Target, large ribosomal RNA subunit accumulation protein YceD from Comamonadaceae: MAHTEFNPRHLLVEVFANEGASLQQVAPLAQMERLVESVQGSVEGLNVQWRAQGETRVQRYGAKPQVWLHLQASAHVPMTCQRCLSEASIPLEIDQSYRFVATENEALDEDEDSEEDILVLSRDFDVLELLEDELIMALPPIPKHDQCPQAPSFEAADDDFSGGEQAKPNPFAVLQKLKREGGT

Starting design, a 66-residue minibinder: QSSYGRRGLERFLERYEERYEQFQEALEEDPGLTPRLKEALEQRFIALAFNDYGYFQRRFERRHQQ

Computed backbone of the complex, before any changes:
Amino acid sequence: MAHTEFNPRHLLVEVFANEGASLQQVAPLAQMERLVESVQGSVEGLNVQWRAQGETRVQRYGAKPQVWLHLQASAHVPMTCQRCLSEASIPLEIDQSYRFVATENEALDEDEDSEEDILVLSRDFDVLELLEDELIMALPPIPKHDQCPQAPSFEAADDDFSGGEQAKPNPFAVLQKLKREGGT
Amino acid sequence: QSSYGRRGLERFLERYEERYEQFQEALEEDPGLTPRLKEALEQRFIALAFNDYGYFQRRFERRHQQ
């Protein structure tokens, strides 16, 4: 009963991984409130096709099994093309893997050679929230058509612009340093 | 106590840092963008990213309040 039915909003990740289970669903974009705020145009009738797969891995004989979650998704979202100012249908593709560890301290102490995200194991994990976060992160910072159907709205080059601008501090790097120094 | 945790929040910040660097490179390499449009796009990128960060920060703080 419970171990064969998985709720994506309240996922028992360790059980999901131990069973090698998967979920595959189609979710309406309109249910993703934060994503809808980040796009332009109607999302009515638009969907995300997504799949989550759990896995355990044993890196060496006798080692503790690693808990993994693999998330794949695809969608098209409406955005305003920044070259021609007409609507563009922007494809989003997600293909991410997450390794779960038992505690926050373990997550901080792990060797960070991996490019996969490390998350803290939970008995109540919201995969749909994760999916929305990943879709928002996949939005292009400068949305554009591959080929605009209309002439661009903005003119080319400004000769008065100096290319010698100083490198600006990355505002997110500053936030990272403050957060790490305040953590204990 | 669901979803992320401190490490997950830190991972998202690392991804925003990487995206900002990629965004700056894309602005420099796009010949169709005027300097004023580049500035407007940067302000929009920063505003949207900070809205998302505020969401995660509030959620992280609620988990650890008490």
């Amino acid at each position: 009963m419970a171990h064969t039915e998985f709720n994506p909003r309240h996922l028992l990740v360790e059980v999901f991984a131990n069973e090698g289970a998967s979920l595959q669903q189609v979710a309406p974009l309109a249910q993703m409130e934060r994503l809808v705020e980040s796009v332009q145009g109607s999302v009515e009738g638009l969907n995300v096709q997504w799949r989550a797969q759990g896995e355990t891995r044993v890196q060496r004989y006798g080692a503790k099994p690693q808990v993994w979650l693999h998330l794949q998704a695809s969608a098209h979202v409406p955005m305003t093309c920044q070259r021609c100012l007409s609507e563009a249908s922007i494809p989003l593709e997600i293909d991410q893997s997450y390794r779960f560890v038992a505690t926050e301290n373990e997550a901080l102490d792990e060797d960070e050679d991996s490019e996969e995200d490390i998350l803290v194991l939970s008995r109540d994990f919201d995969v749909l929230e994760l999916l929305e976060d990943e879709l928002i992160m996949a939005l292009p910072p400068i949305p554009k058509h591959d080929q605009c159907p209309q002439a661009p709205s903005f003119e080319a080059a400004d000769d008065d612009f100096s290319g010698g601008e100083q490198a600006k501090p990355n505002p997110f790097a500053v936030l990272q340093k403050l957060k790490r120094e305040g953590g204990t | 106590q669901s979803s992320y945790g401190r490490r997950g929040l830190e991972r998202f910040l690392e991804r925003y840092e990487e995206r900002y660097e990629q965004f700056q490179e894309a602005l420099e390499e796009d010949p169709g963008l005027t300097p004023r449009l580049k500035e407007a796009l940067e302000q929009r990128f920063i505003a949207l990213a900070f809205n998302d960060y505020g969401y995660f920060q509030r959620r992280f703080e609620r988990r650890h309040q008490q």

All structures here were computed, and every effect on binding comes from a calculated interface score rather than a measurement.

## Variant 1

E10M, E21D and F23Y together ranked lower than the starting design. In the binder's first helix, E10 had rested against the target's K179, F23 had lain on its P141 and I142, and E21 had grazed its N170. The variant could not be placed reliably, so its contacts offered no explanation.

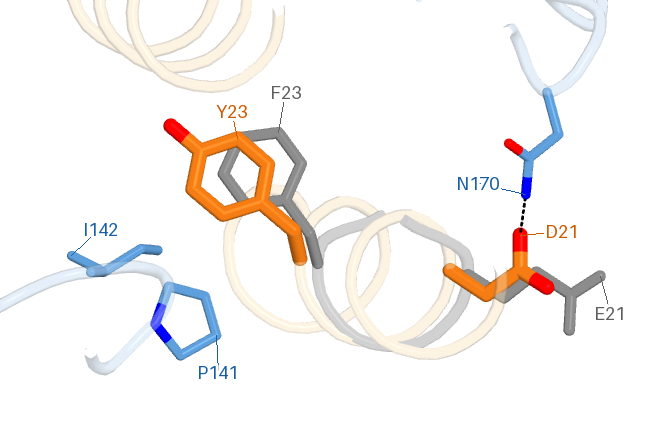
F23Y and E21D near target P141, I142 and N170, with old side chains gray, new ones orange and target residues blue. Here and below, any dashes link polar atoms that lie close in one sampled model; the text counts only contacts that most of the models share.

## Variant 2

R15A, P35I and E42Q were predicted to weaken binding. R15 had formed salt bridges with target D117 and E134 and touched M137. In the second helix, P35 had met target F161, and E42 had paired with target K168. Removing two charged partners may have been costly, but the new binding position was too uncertain to tell.

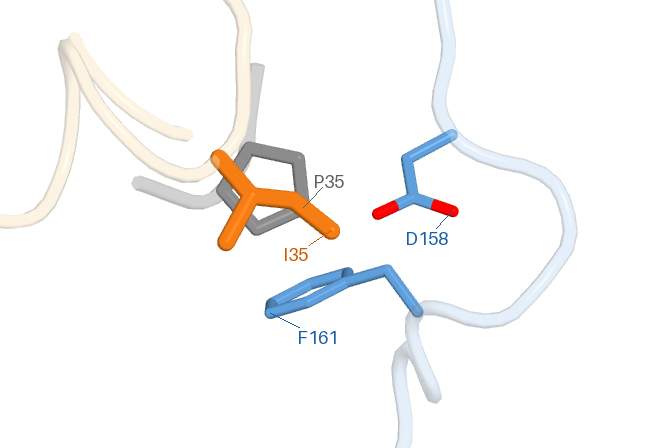
P35I near target D158 and F161, with the variant laid onto the earlier design's pose.

## Variant 3

With R7N and Y20L, the design was inferior by the score. R7 had touched target A107 and hydrogen-bonded through its backbone to E104, while Y20 had covered target N170, P171 and F172. Leucine offers less surface than an aromatic ring, though no dependable model of the complex emerged to test that explanation.

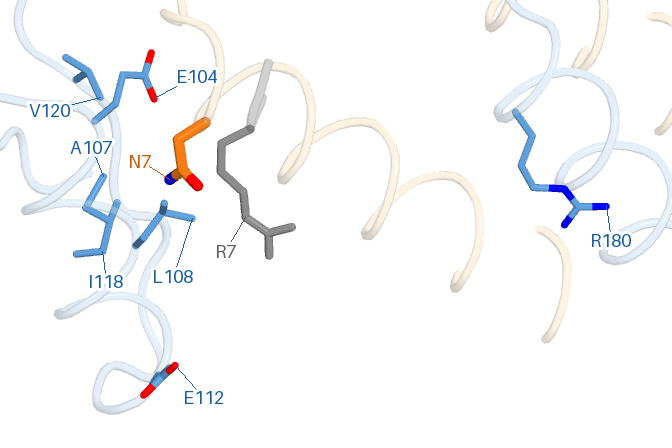
R7N near target E104, A107 and I118.

## Variant 4

R6I, R7H and L48I ranked higher, and all three were carried forward. Positions 6 and 7, early in the first helix, kept their backbone hydrogen bonds to target E104, which need no particular side chain. H7 retained the contact with target A107 and added D111 and I118, suggesting that a compact ring suited this spot. Position 48 had no lasting target contact before or after. Elsewhere, binder E39 gained a salt bridge to target K168, and binder I46 reached target P171.

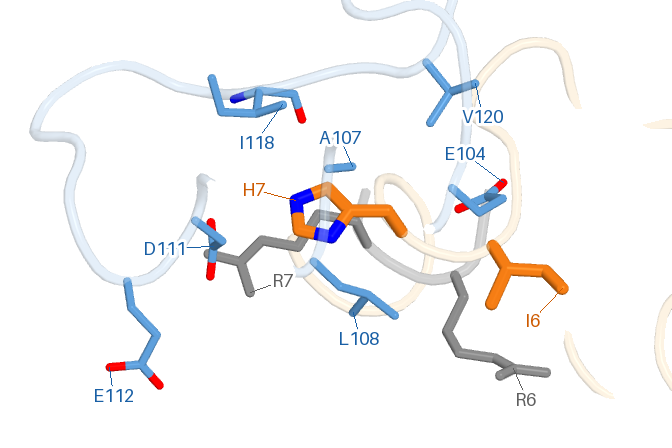
R7H and R6I beside target E104, A107, D111 and I118.

## Variant 5

E28A and F45Y were expected to help, and this variant became the running best. Neither residue at position 28 engaged the target consistently. In the second helix, Y45 touched target P141 more lightly than F45 had. Binder E17 gained contact with target F172, while binder I46 lost target P171. These changes did not clearly explain the gain.

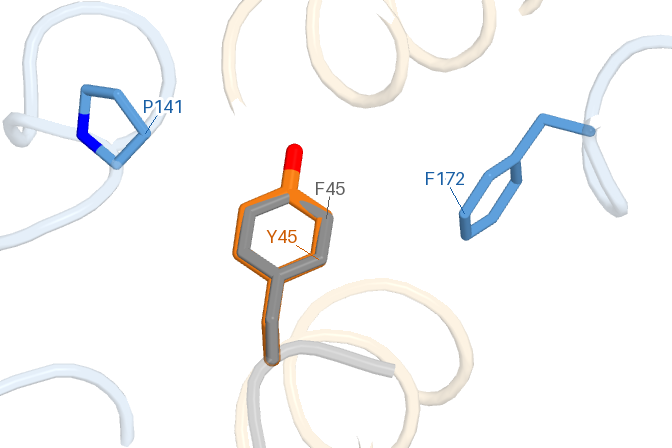
F45Y near target P141 and F172.

## Variant 6

L27I, E29A and L37R were predicted to strengthen binding greatly, and all were kept. L37, in the second helix, had only brushed target Q82, whereas R37 lay along target L85 and formed a salt bridge with E155. Arginine can serve both with its hydrocarbon stem and charged tip, making it a plausible, though not isolated, source of the gain. I27 had less contact with target I142 than L27, and position 29 stayed off the interface. Binder Y16 also gained hydrogen bonds to target R34 and D133.

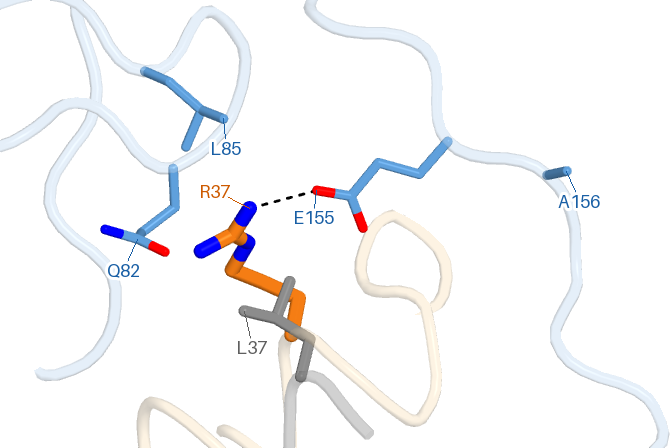
L37R among target Q82, L85 and E155.

## Variant 7

R15E, E21M and I46L ranked far below the running best. R15 had paired with target E134 and leaned on M137. E15 lost both contacts and put a negative charge near target D117, so attraction probably gave way to repulsion. M21 lost the hydrogen bond that E21 had made to target N170. L46 sat more firmly on target P171 than I46 had, but any benefit was outweighed.

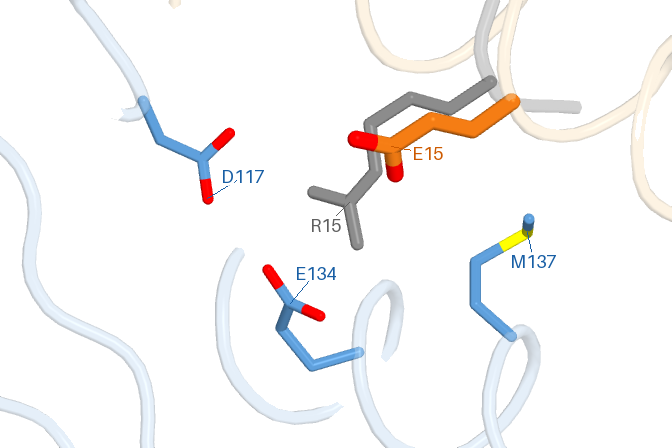
R15E near target D117, E134 and M137.

## Variant 8

S3A, Y4L and A49L were expected to hurt substantially. Y4, in the binder's N-terminal loop, had contacted target F125, E129, L130 and D133, with hydrogen bonds to D133 and the backbone of E129 and L130. L4, lacking both ring and hydroxyl, reached only target L119, a likely cause of the drop. A3 lost serine's hydrogen bond to the backbone of target D126 but bonded to E129 through its own backbone. L49 kept target F172 and lost P171.

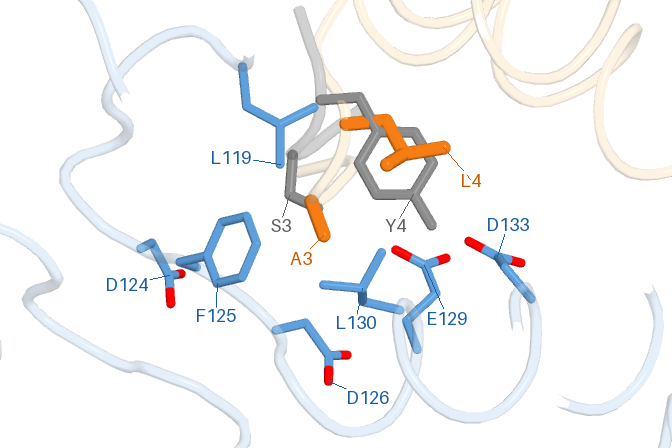
Y4L and S3A near target L119, F125, E129, L130 and D133.

## Variant 9

The combination of S3P, Y20L and F23A was inferior by the score. P3 touched target F125 and E129 but, with no hydroxyl or backbone NH, lost serine's hydrogen bonds. L20 gave up Y20's contacts with the target's P169–F172 stretch, and A23 kept target P141 but lost P140. Aromatic rings stack well against proline, so losing two of them may have mattered.

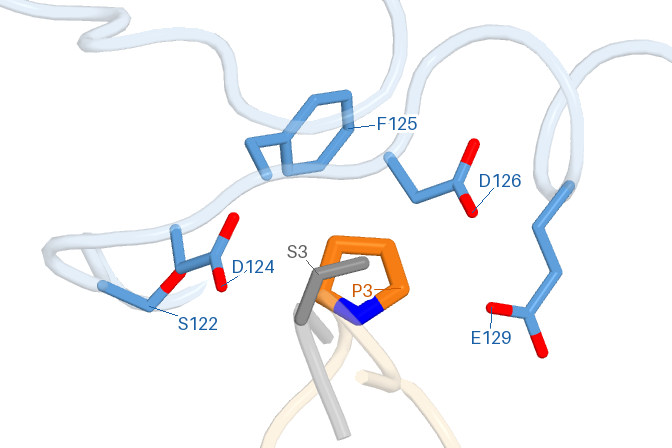
S3P beside target F125, D126 and E129.

## Variant 10

S3A, F12L and G32E ranked higher and gave a new running best. G32, in the loop between the binder's helices, had scarcely reached target R83. E32 formed salt bridges with both R83 and K144, a good charge match. A3 nestled against target F125, E129 and L130, and binder Q1 and S2 gained backbone hydrogen bonds to target D124. L12 kept only target D133, where F12 had also touched L130 and E134.

The credit could not be divided, but S3A's presence here pointed to Y4L or A49L as the trouble in variant 8.

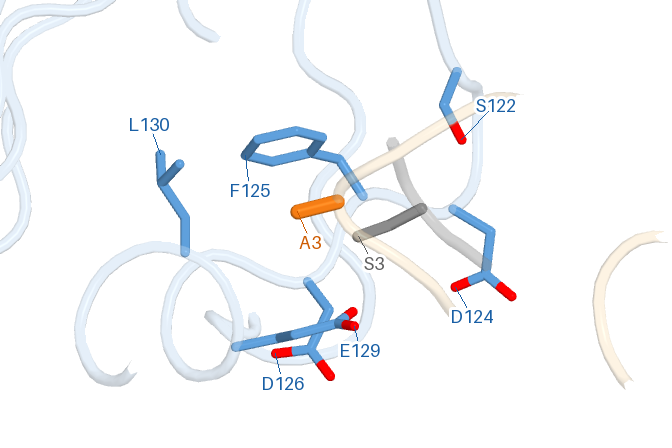
S3A beside target F125, D126, E129 and L130.

## Variant 11

Y4Q, Y20K and R44Q were predicted to weaken binding sharply. Q4 left the tyrosine's site at target L119, E129, L130 and D133 and touched V120 instead. K20 lost target P171. R44 had hydrogen-bonded to the backbone of target S38 and V39 and lain against Q40, which the shorter Q44 only skimmed. The binder shifted on the target, and its first two residues lost their bonds to target D124.

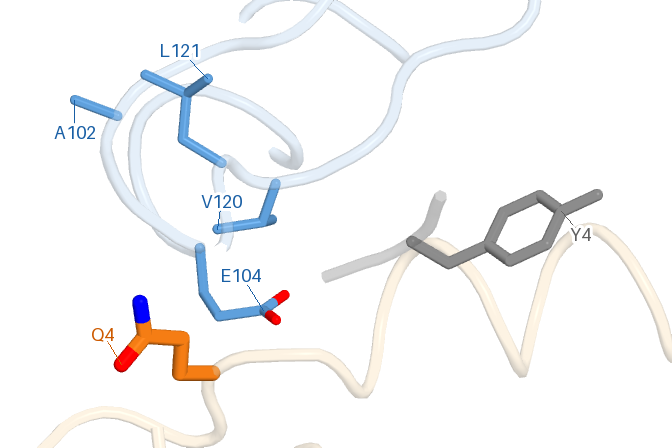
Y4Q near target E104, V120 and L121, with the old binder laid onto the new pose.

## Variant 12

F23Y with R44Q ranked about level with the running best and was not adopted. Y23 preserved the ring's contacts with target P140 and P141 and added a hydrogen bond to the backbone of L139. Q44 again lost arginine's hydrogen bonds. Either both edits were nearly neutral or they offset each other. The lost tyrosines therefore seemed the likelier cause of variant 11's fall.

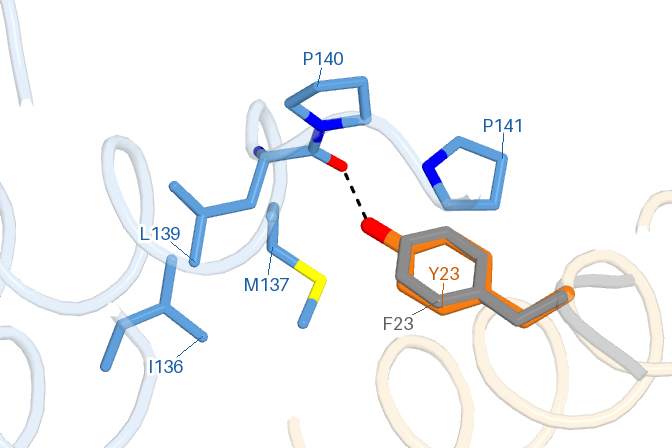
F23Y against target L139, P140 and P141.

## Variant 13

R11K, F23A and D52L proved far inferior by the score. K11 preserved R11's salt bridge to target D111, while A23 again lost target P140. D52 had made no stable contact, but L52 pressed against target D133 and M137, placing a nonpolar group beside a carboxylate. The binder moved and lost its N-terminal bonds to target D124 and E129. Crowding at position 52 or the missing ring at 23 could have contributed.

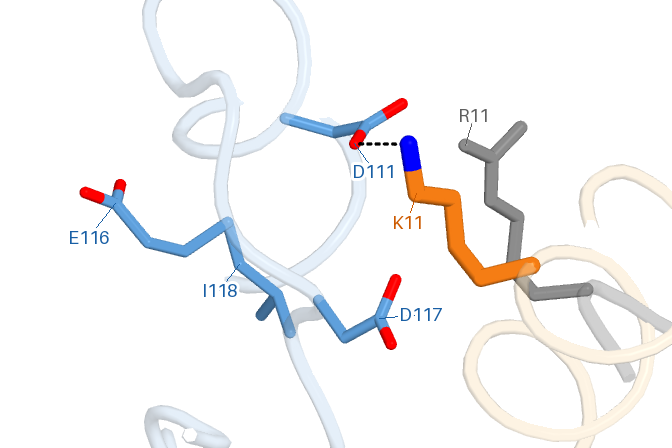
R11K near target D111 and D117.

## Variant 14

Y16I, F23A and A26M ranked much lower. Y16, midway along the first helix, had hydrogen-bonded to target D133 while lying against I136 and M137. Isoleucine has neither that reach nor a hydroxyl, and kept only M137. A23 lost target P140 once more, and the larger M26 simply touched target P141, as A26 had. The two missing rings were the most plausible explanation.

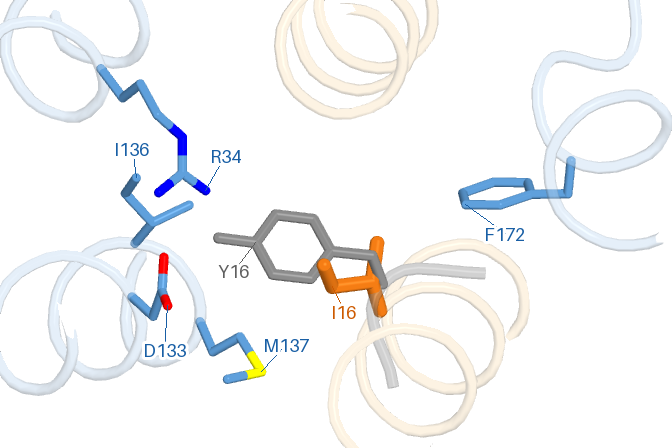
Y16I near target D133, I136 and M137.

## Variant 15

Q1S, Y4L and Y16I were expected to hurt binding severely. S1 lost Q1's contact with target H10 and its backbone bonds to D124. L4 retained only target L119, and I16 hardly reached target M137. Both tyrosine hydrogen bonds to target D133 were gone, and binder S2 lost its bonds to target D124 and E129, suggesting that the whole N-terminal attachment had loosened.

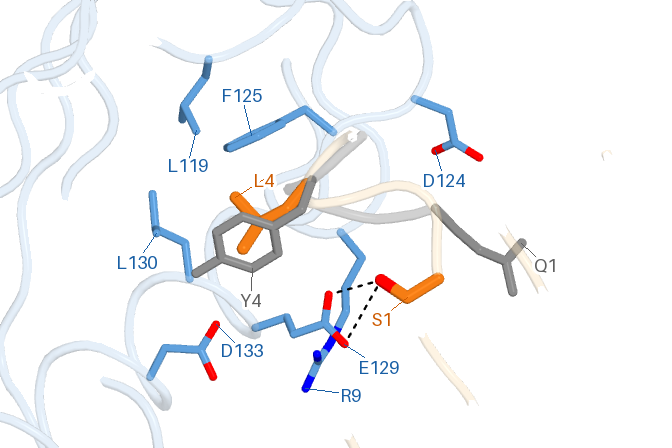
Y4L and Q1S near target L119, D124, E129 and D133.

## Variant 16

Y4R, R15K and Y53W were predicted to weaken binding. R4 formed a salt bridge with target D133 but gave up tyrosine's contacts with L119, E129 and L130, so charge pairing apparently did not replace the ring's fit. K15 paired with target D117 instead of E134 and lost M137. In the second helix, Y53 had spanned target V174, L175 and L178, whereas the bulkier W53 met only L175.

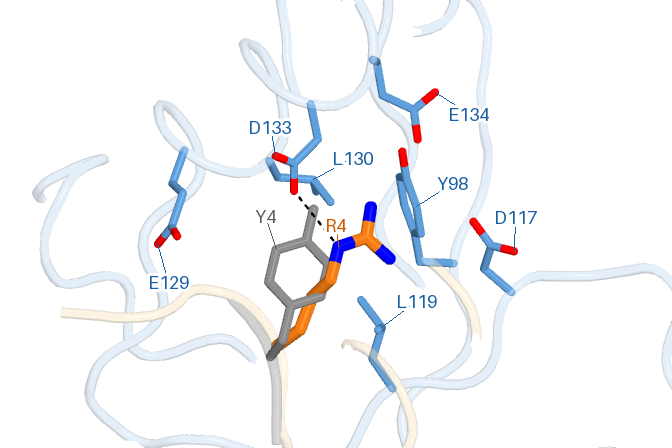
Y4R near target L119, E129, L130 and D133.

## Final design

Variant 10 was the best overall and ranked far above the start, with a confidently predicted interface. It carried S3A, R6I, R7H, F12L, L27I, E28A, E29A, G32E, L37R, F45Y and L48I.

Final sequence: QSAYGIHGLERLLERYEERYEQFQEAIAADPELTPRRKEALEQRYIAIAFNDYGYFQRRFERRHQQ

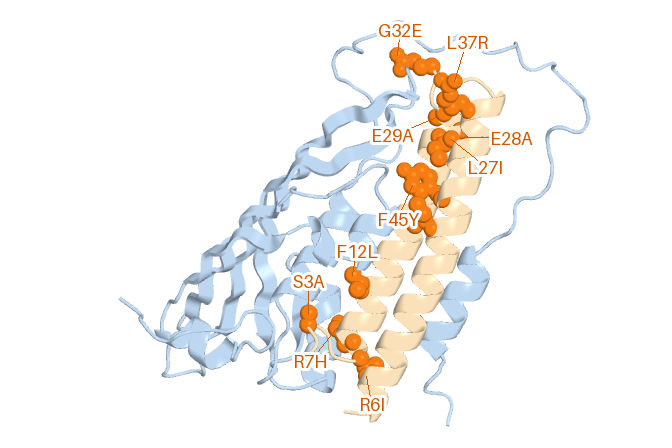
The whole final complex, with the target pale blue, the binder pale orange and side chains that differ from the start as orange spheres.

## What the target wants

The edits came in groups, so preferences at single positions remain inferences. The predictions favor tyrosines at binder positions 4 and 16, each combining a hydrogen bond to target D133 with nonpolar contact, at L119 and L130 for Y4 and at I136 and M137 for Y16. Nearby, the N-terminal backbone bonds to target D124, D126 and E129, and alanine fits at position 3.

They also favor rings against the target's prolines: tyrosine at 20 for P171, and phenylalanine, or perhaps tyrosine, at 23 for P140 and P141. Binder Y53 covers the nonpolar patch at target V174, L175 and L178. Around these contacts, the favored designs match charges, with binder R11 facing target D111, R15 facing E134, R37 facing E155, E32 facing R83 and K144, and E42 facing K168.

The predictions argue against replacing the rings at binder positions 4, 16, 20 and 23 with the nonaromatic residues tried, against an acid at 15 beside target D117, and against proline at 3. Extra bulk at 49, 52 and 53 also appeared only in lower-ranked variants.